# Side-chain replacements in a minibinder for the phosphatase yvh1

The target is tyrosine-protein phosphatase yvh1 isoform X1 from Copidosoma floridanum, possibly one domain of the protein.

Target sequence: MHGYVYIHITQIKCKRCRSLLFTEEASPPLDSHGQLIKAGERSTKCNSDVPEECLFLAEENMPDWVQEVVDRENWIKGKLYCPLCHARIGSFDFVSTKKCNCGEYVPPPIRITYSKVDSPHR

Starting binder sequence: DEEEESERDRALFIHVARMIARALIERRNLRQVIRVIERIIRHASPEMREVLEMMLEMFEEIVERMEAAAQ

Modelled complex:
């Protein structure tokens, strides 16, 4: 059953060490077209019924620990690791202009892999 | 590398334009977007920095008008 989660503030935690990575309030999860993902829902890949493998974060809402890595990598591209346990969490890519499968949108630059976090959007 | 710098500049321009559009449509995060763009400008080439600064000035004017209208 695909239910709605009515948690007012939802925390996304590292699957490995359970440290807090960000909250949905501060860093709202987006789909590949840059649209907000409703609480408790998981988007599908563009033009597909296949579940998306990651959620996306907007440039203006990235968590501080992500911002530090992005600045260090000069806003090019890189991998994101949990700031506490260093488990792989996701990646960022500001250089790619590759559009999604529909050909209309460049996905947001920050990707958080669902299998690496505990999230209600699973 | 000039090709890598040009590719980065293009990507930064796209992301800044998208941030501005999203902020104006959703009418939220306006001041946060300004701060992020100011940060991005530091990483752009001098030529792209001039473009991004012009976009930022236009956005700031729109935000000021929006905030004044809300008052």
């Amino acid at each position: 059953m695909h239910g709605y989660v009515y948690i007012h503030i939802t925390q996304i935690k590292c699957k490995r060490c359970r440290s807090l990575l960000f909250t949905e309030e501060a860093s709202p999860p987006l789909d590949s077209h840059g649209q907000l993902i409703k609480a408790g829902e998981r988007s599908t890949k563009c033009n597909s019924d296949v579940p998306e493998e990651c959620l996306f974060l907007a440039e203006e809402n990235m968590p501080d620990w992500v911002q530090e890595v992005v600045d260090r990598e000069n806003w090019i591209k890189g991998k994101l690791y949990c700031p506490l346990c260093h488990a792989r969490i996701g990646s960022f890519d500001f250089v790619s202009t590759k559009k999604c499968n529909c050909g209309e949108y460049v996905p947001p630059p920050i990707r958080i892999t669902y299998s690496k976090v505990d999230s209600p959007h699973r | 590398d000039e090709e890598e710098e040009s590719e980065r500049d293009r990507a930064l321009f796209i992301h800044v334009a998208r941030m501005i559009a999203r902020a104006l449509i959703e009418r939220r995060n306006l001041r946060q977007v300004i701060r992020v763009i100011e940060r991005i400008i530091r990483h752009a080439s001098p030529e792209m920095r001039e473009v991004l600064e012009m976009m930022l000035e236009m956005f700031e004017e729109i935000v000021e008008r929006m905030e004044a209208a809300a008052q």

Nothing here is measured in a laboratory: every structure and every outcome is a computed prediction.

Candidate 1. The starting binder serves as the working design and receives Arg10Lys in its first helix. It has no reliably modelled position on the target, so no partners can be assigned to Arg10. Upon this replacement, the complex is predicted to form about as readily. Exchanging one long, positive side chain for another leaves the placement unresolved, and Arg10 stays.

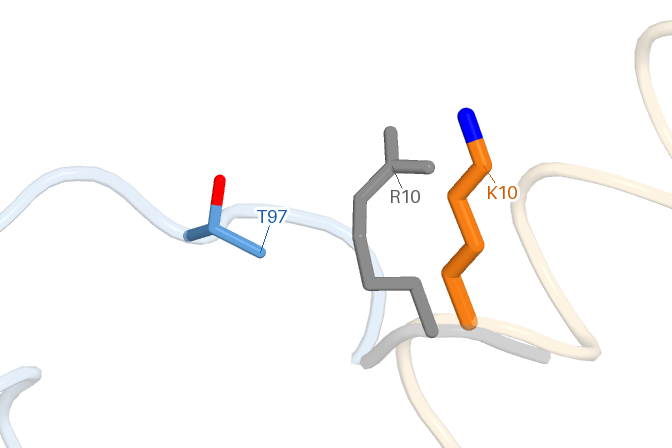
Arg10Lys near target Thr97, with the old side chain in gray, the new one in orange and target residues in blue. Throughout, dashed lines are the polar contacts of just the one model drawn; some don't hold up in repeat predictions, and the text doesn't count them.

Candidate 2. Ile25Arg puts a charged side chain in place of a hydrophobic one in the first helix, where the contacts of Ile25 are likewise unknown. If it is applied, predicted binding goes up. The binder now has a defined placement, yet Arg25 makes no persistent contact with the target, so contacts do not explain the gain. This candidate becomes the working design.

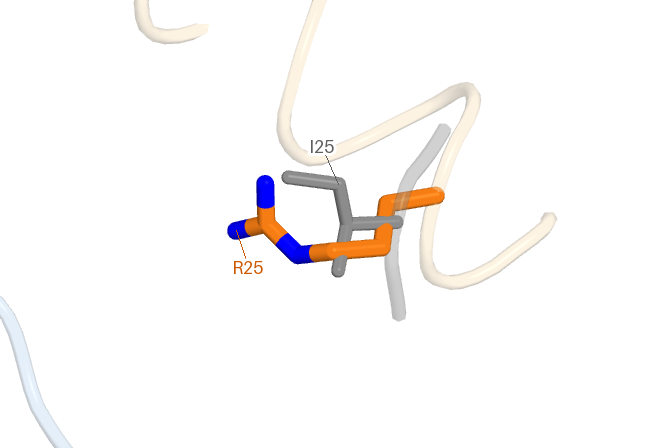
Ile25Arg, with no target residue near enough to be drawn.

Candidate 3. Val36Thr alters a second-helix residue that rests against the target's Glu60 and Trp75. Its predicted effect on binding is essentially nil. Threonine keeps both partners and also touches the target's Glu59. It has nearly the shape of valine, which suggests that the site accepts a hydroxyl group when the fit is preserved. Val36 stays.

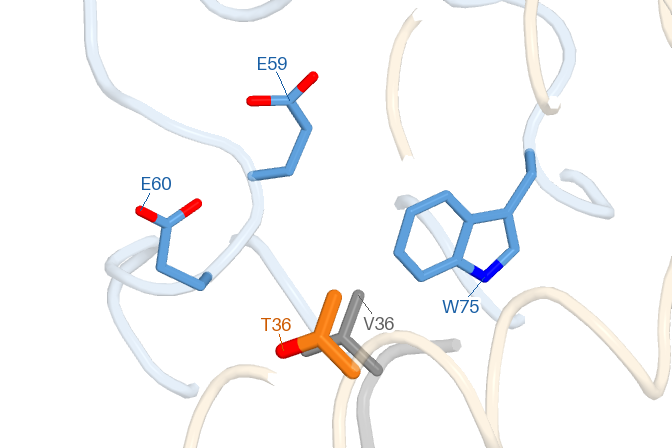
Val36Thr beside target Glu59, Glu60 and Trp75.

Candidate 4. Arg22Leu replaces a first-helix arginine that forms salt bridges with the target's Glu59 and Glu60. Upon this change, the complex is predicted to form less readily, and the binder can no longer be placed with confidence. Leucine offers neither charge nor hydrogen bonds to the two carboxylates, so the missing salt bridges are the likely cause. Arg22 is retained.

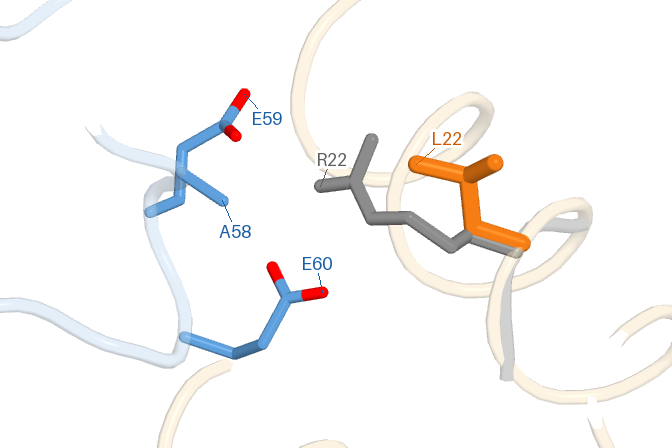
Arg22Leu, laid onto the earlier design's pose, with target Ala58, Glu59 and Glu60.

Candidate 5. Leu12Met, Val33Ala and Val36His are made together. Leu12, in the first helix, only grazes the target's Trp75 and Phe94. In the second helix, both valines lie against target Glu60, and Val36 also meets Trp75. If all three are applied, binding is expected to go down. The model yields no dependable arrangement of the complex. Alanine may leave a gap and histidine may crowd a site that accommodates valine, but the effects cannot be separated. None is kept.

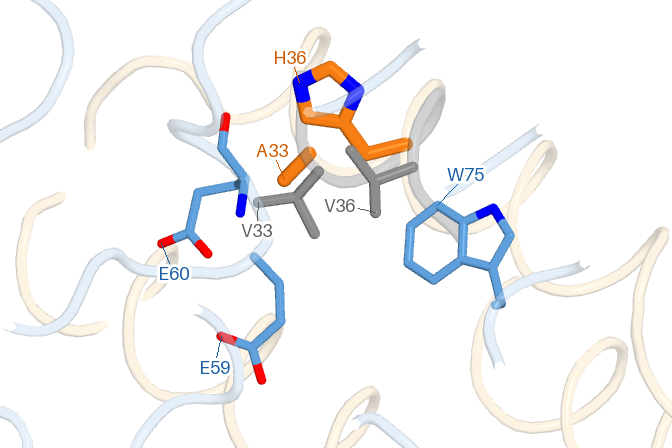
Val36His and Val33Ala, laid onto the earlier design's pose, with target Glu59, Glu60 and Trp75.

Candidate 6. This candidate combines Arg8Phe, His15Gln and His43Leu. In the first helix, Arg8 leans on the target's Val95, while His15 hydrogen-bonds to target Glu59 and packs against it, Phe94 and Pro109. His43, in the second helix, lies on the target's Asn74 and Trp75. What the combination does to predicted binding is reduce it, and the placement again becomes uncertain. His15 is a plausible source of the loss, since its ring provides both a polar bond and a flat packing surface, although either of the other replacements could be responsible. The working design stands.

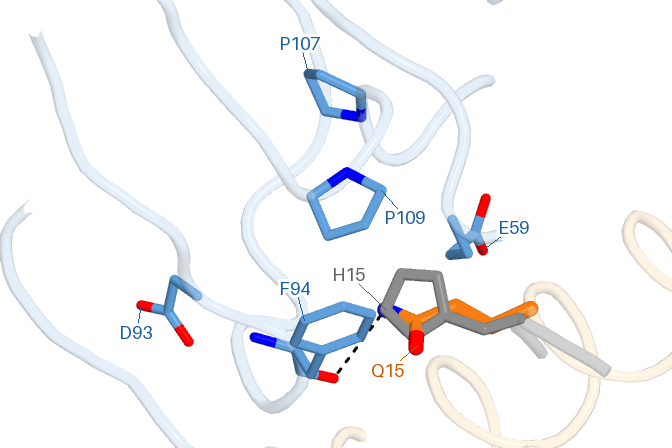
His15Gln among target Glu59, Asp93, Phe94, Pro107 and Pro109.

Candidate 7. Met19Gln changes a first-helix side chain that lies across the target's Glu59 and Glu60. Upon this replacement, the modelled complex forms less readily and has no well-defined geometry. Glutamine is close to methionine in length but much more polar. The position probably benefits from nonpolar packing against the glutamates, whose side chains have hydrocarbon stems beneath their charged tips. Met19 remains.

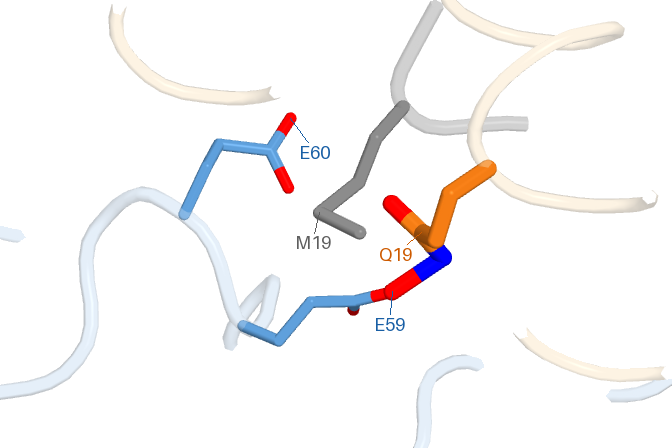
Met19Gln next to target Glu59 and Glu60.

Candidate 8. Arg18Gln replaces a first-helix residue that makes a salt bridge with the target's Glu59 and a hydrogen bond to the backbone of its Val106. If it is applied, predicted binding goes up sharply. Gln18 keeps the backbone bond and gives up the salt bridge. Nearby, the binder's Arg22 gains contact with target Leu30, while His15 stops packing on Glu59 and Met19 on Glu60. The contacts alone hardly account for so large a gain. One possibility is that Glu59, already served by His15 and Arg22, needs no further partner, and the smaller, neutral amide fits more easily. Gln18 enters the working design.

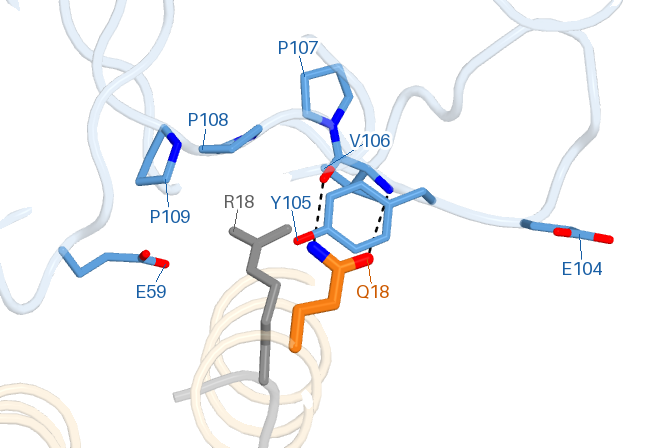
Arg18Gln with target Glu59 and the stretch from Glu104 to Pro109.

Candidate 9. Arg8Glu, Gln18Asn and Arg22Pro all fall in the first helix. Arg8 at this stage hydrogen-bonds to the backbone of the target's Asn74 and touches its Ile76 and Val95. Gln18 bonds to the backbone of target Val106, and Arg22 engages target Leu30, Glu59 and Glu60. What this candidate does to predicted binding is reduce it greatly, leaving no trustworthy placement. Glutamate reverses a charge, asparagine shortens the reach of the amide, and proline removes the salt bridges and tends to disrupt helices. Any of these could contribute, and all are discarded.

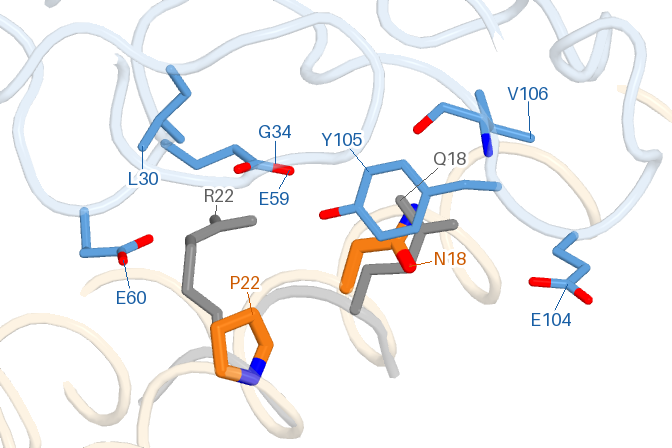
Arg22Pro and Gln18Asn, laid onto the earlier design's pose, with target residues including Leu30, Glu59, Glu60 and Val106.

Candidate 10. Leu12Tyr, Gln32Lys and Val36Ile span both helices. Leu12 makes only glancing contact with the target's Phe94. Gln32, in the second helix, rests on target Glu60, and Val36 on Glu59, Glu60 and Trp75. Upon the three replacements, the complex is predicted to form more readily. Tyr12 packs against the target's Phe94 and Val95 and hydrogen-bonds to the backbone of its Trp75. Lys32 adds a hydrogen bond to target Asn61, and Ile36 keeps the partners of valine. The binder's Asn29 now reaches Glu60, while Arg8 loses Asn74 and Ile76. Fuller packing and the new bonds probably outweigh those losses, though this comparison cannot divide the credit. All three are carried forward.

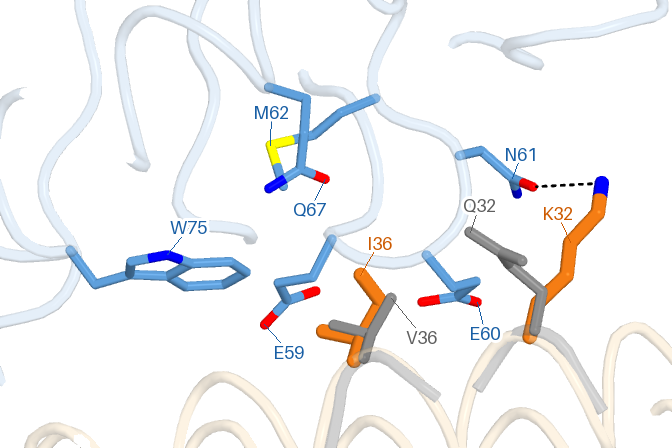
Val36Ile and Gln32Lys with target residues including Glu59, Glu60, Asn61 and Trp75.

Candidate 11. Arg8Ile accompanies two reversions, Tyr12Leu and Ile36Val. Arg8 touches the target's Val95, Tyr12 engages its Trp75, Phe94 and Val95, and Ile36 sits against its Glu59, Glu60 and Trp75. If these are applied, binding is expected to fall steeply. Ile8 and Val36 keep the partners of the residues they replace, whereas Leu12 merely brushes Phe94. The visible loss is thus at position 12, but an unchanged set of partners can conceal a poorer fit at the other two. The working design is unaltered.

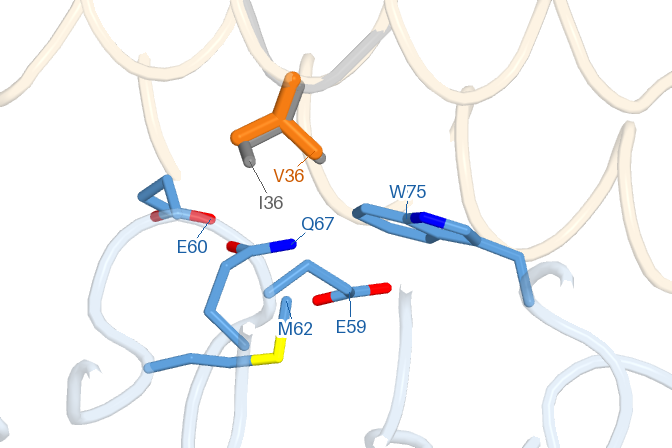
Ile36Val with target Glu59, Glu60, Met62, Gln67 and Trp75.

Candidate 12. Tyr12Leu is now made alone, removing the ring that lies on the target's Phe94 and Val95 and the hydroxyl that can reach its Trp75 backbone. Its effect is to reduce predicted binding. Leu12 scarcely meets Phe94, and although the binder's Arg8 regains its bond to the backbone of target Asn74, this does not compensate. Tyrosine therefore contributes in its own right, probably by combining aromatic packing with a hydrogen bond. The loss is smaller than in candidate 11, suggesting that Arg8Ile, Ile36Val or both add to the cost there. Tyr12 stays.

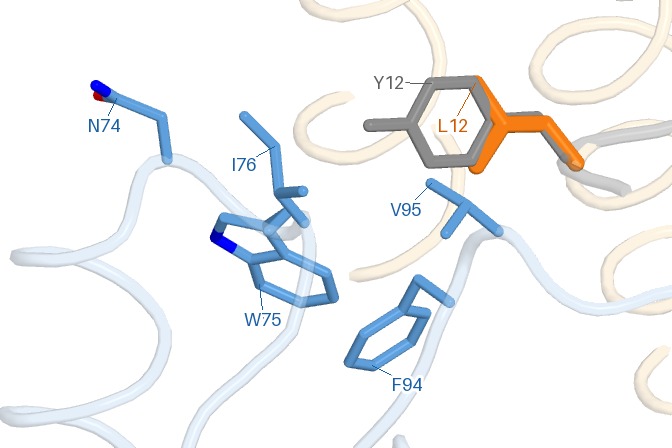
Tyr12Leu with target Asn74, Trp75, Ile76, Phe94 and Val95.

Candidate 13. Arg39Asp reverses the charge of a second-helix residue that forms a salt bridge with the target's Asp71 and rests on its Trp75. Upon this reversal, the complex is predicted to form about as readily. Asp39 still touches Trp75, the salt bridge disappears, and the binder's Gln18 picks up contact with target Tyr105. The bridge seems to be worth little, perhaps because water competes for both charges. Arg39 is kept.

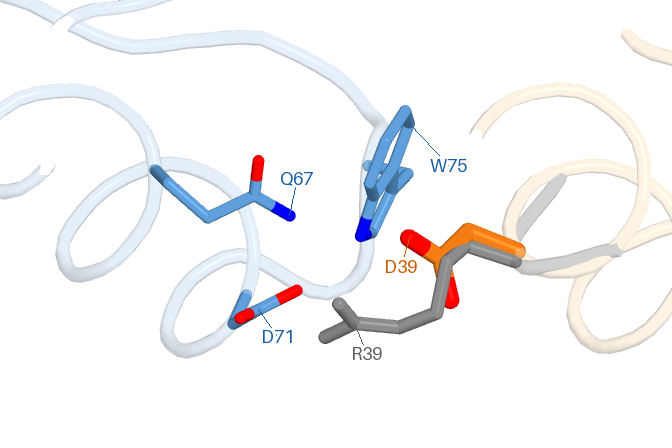
Arg39Asp near target Gln67, Asp71 and Trp75.

Candidate 14. Asn29Ser shortens a residue in the loop between the binder's helices, where it lies against the target's Glu60. If it is applied, predicted binding stays flat. Ser29 only skims target Glu60 and Asn61, which suggests that close packing from this position matters little. Asn29 remains.

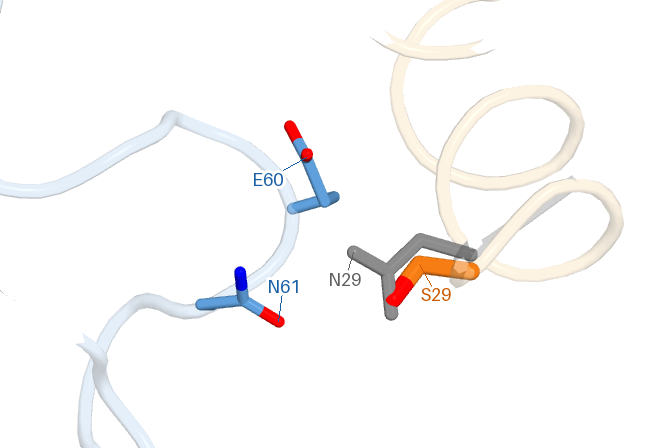
Asn29Ser beside target Glu60 and Asn61.

Candidate 15. His43Arg changes a second-helix residue that packs on the target's Asn74 and Trp75 and hydrogen-bonds to the Asn74 backbone. What this does to predicted binding is essentially nothing. Arg43 preserves the packing without the bond, so the bond appears dispensable when a large side chain covers the same surface. His43 is retained.

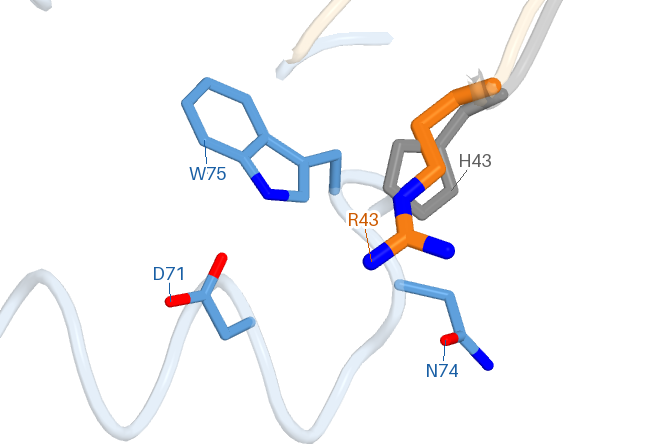
His43Arg with target Asp71, Asn74 and Trp75.

Candidate 16. Glu4Arg reverses a charge near the start of the first helix, where Glu4 has no lasting contact with the target. Upon this replacement, the modelled complex forms about as readily. Arg4 finds no steady partner either, as expected for a position outside the interface. Glu4 stays.

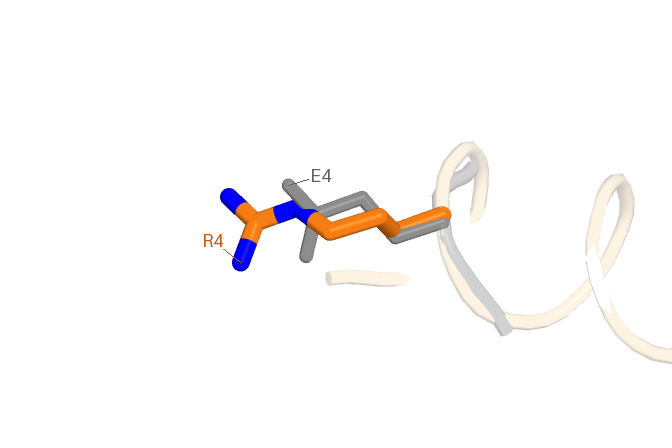
Glu4Arg, with no target residue within drawing range.

The best design overall is candidate 10, which carries Leu12Tyr, Arg18Gln, Ile25Arg, Gln32Lys and Val36Ile. It is predicted to bind far better than the starting binder, through a confidently modelled interface.

Final binder sequence: DEEEESERDRAYFIHVAQMIARALRERRNLRKVIRIIERIIRHASPEMREVLEMMLEMFEEIVERMEAAAQ

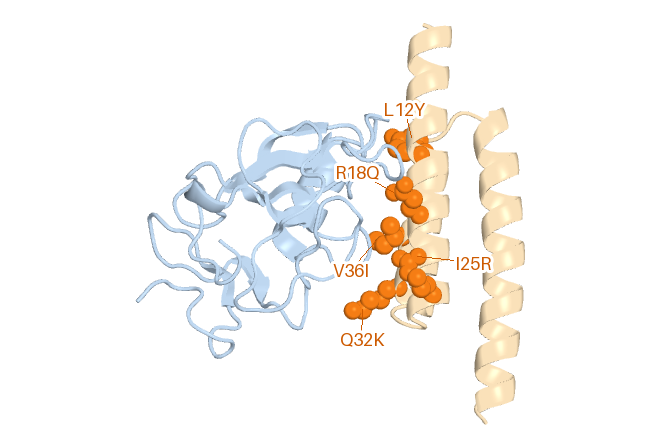
The whole final complex, with the target in pale blue, the binder in pale orange and the side chains that differ from the start as orange spheres.

Against this target, the predictions favor a binder that meets the acidic Glu59–Glu60 loop with both charge and nonpolar surface. The binder's Arg22 supplies the salt bridges and Met19 the packing, supported by His15, Lys32, Val33 and Ile36, whose individual contributions are less certain. At the target's Trp75, Phe94 and Val95, the predictions favor tyrosine at binder position 12, an aromatic side chain that can also bond to the backbone. At position 18 they prefer glutamine to arginine for reaching the backbone of target Val106. Arg25 is favored too, for reasons the contacts do not reveal.

Binder positions 4, 29, 39 and 43 tolerate the single replacements tried, so a salt bridge or hydrogen bond in a model is not necessarily an important one. The predictions argue against leucine at 12 or 22, glutamine at 19 and a return to arginine at 18. Proline at 22, histidine at 36 and the loss of Arg8 or His15 also warrant caution, although each is seen only in combination with other replacements.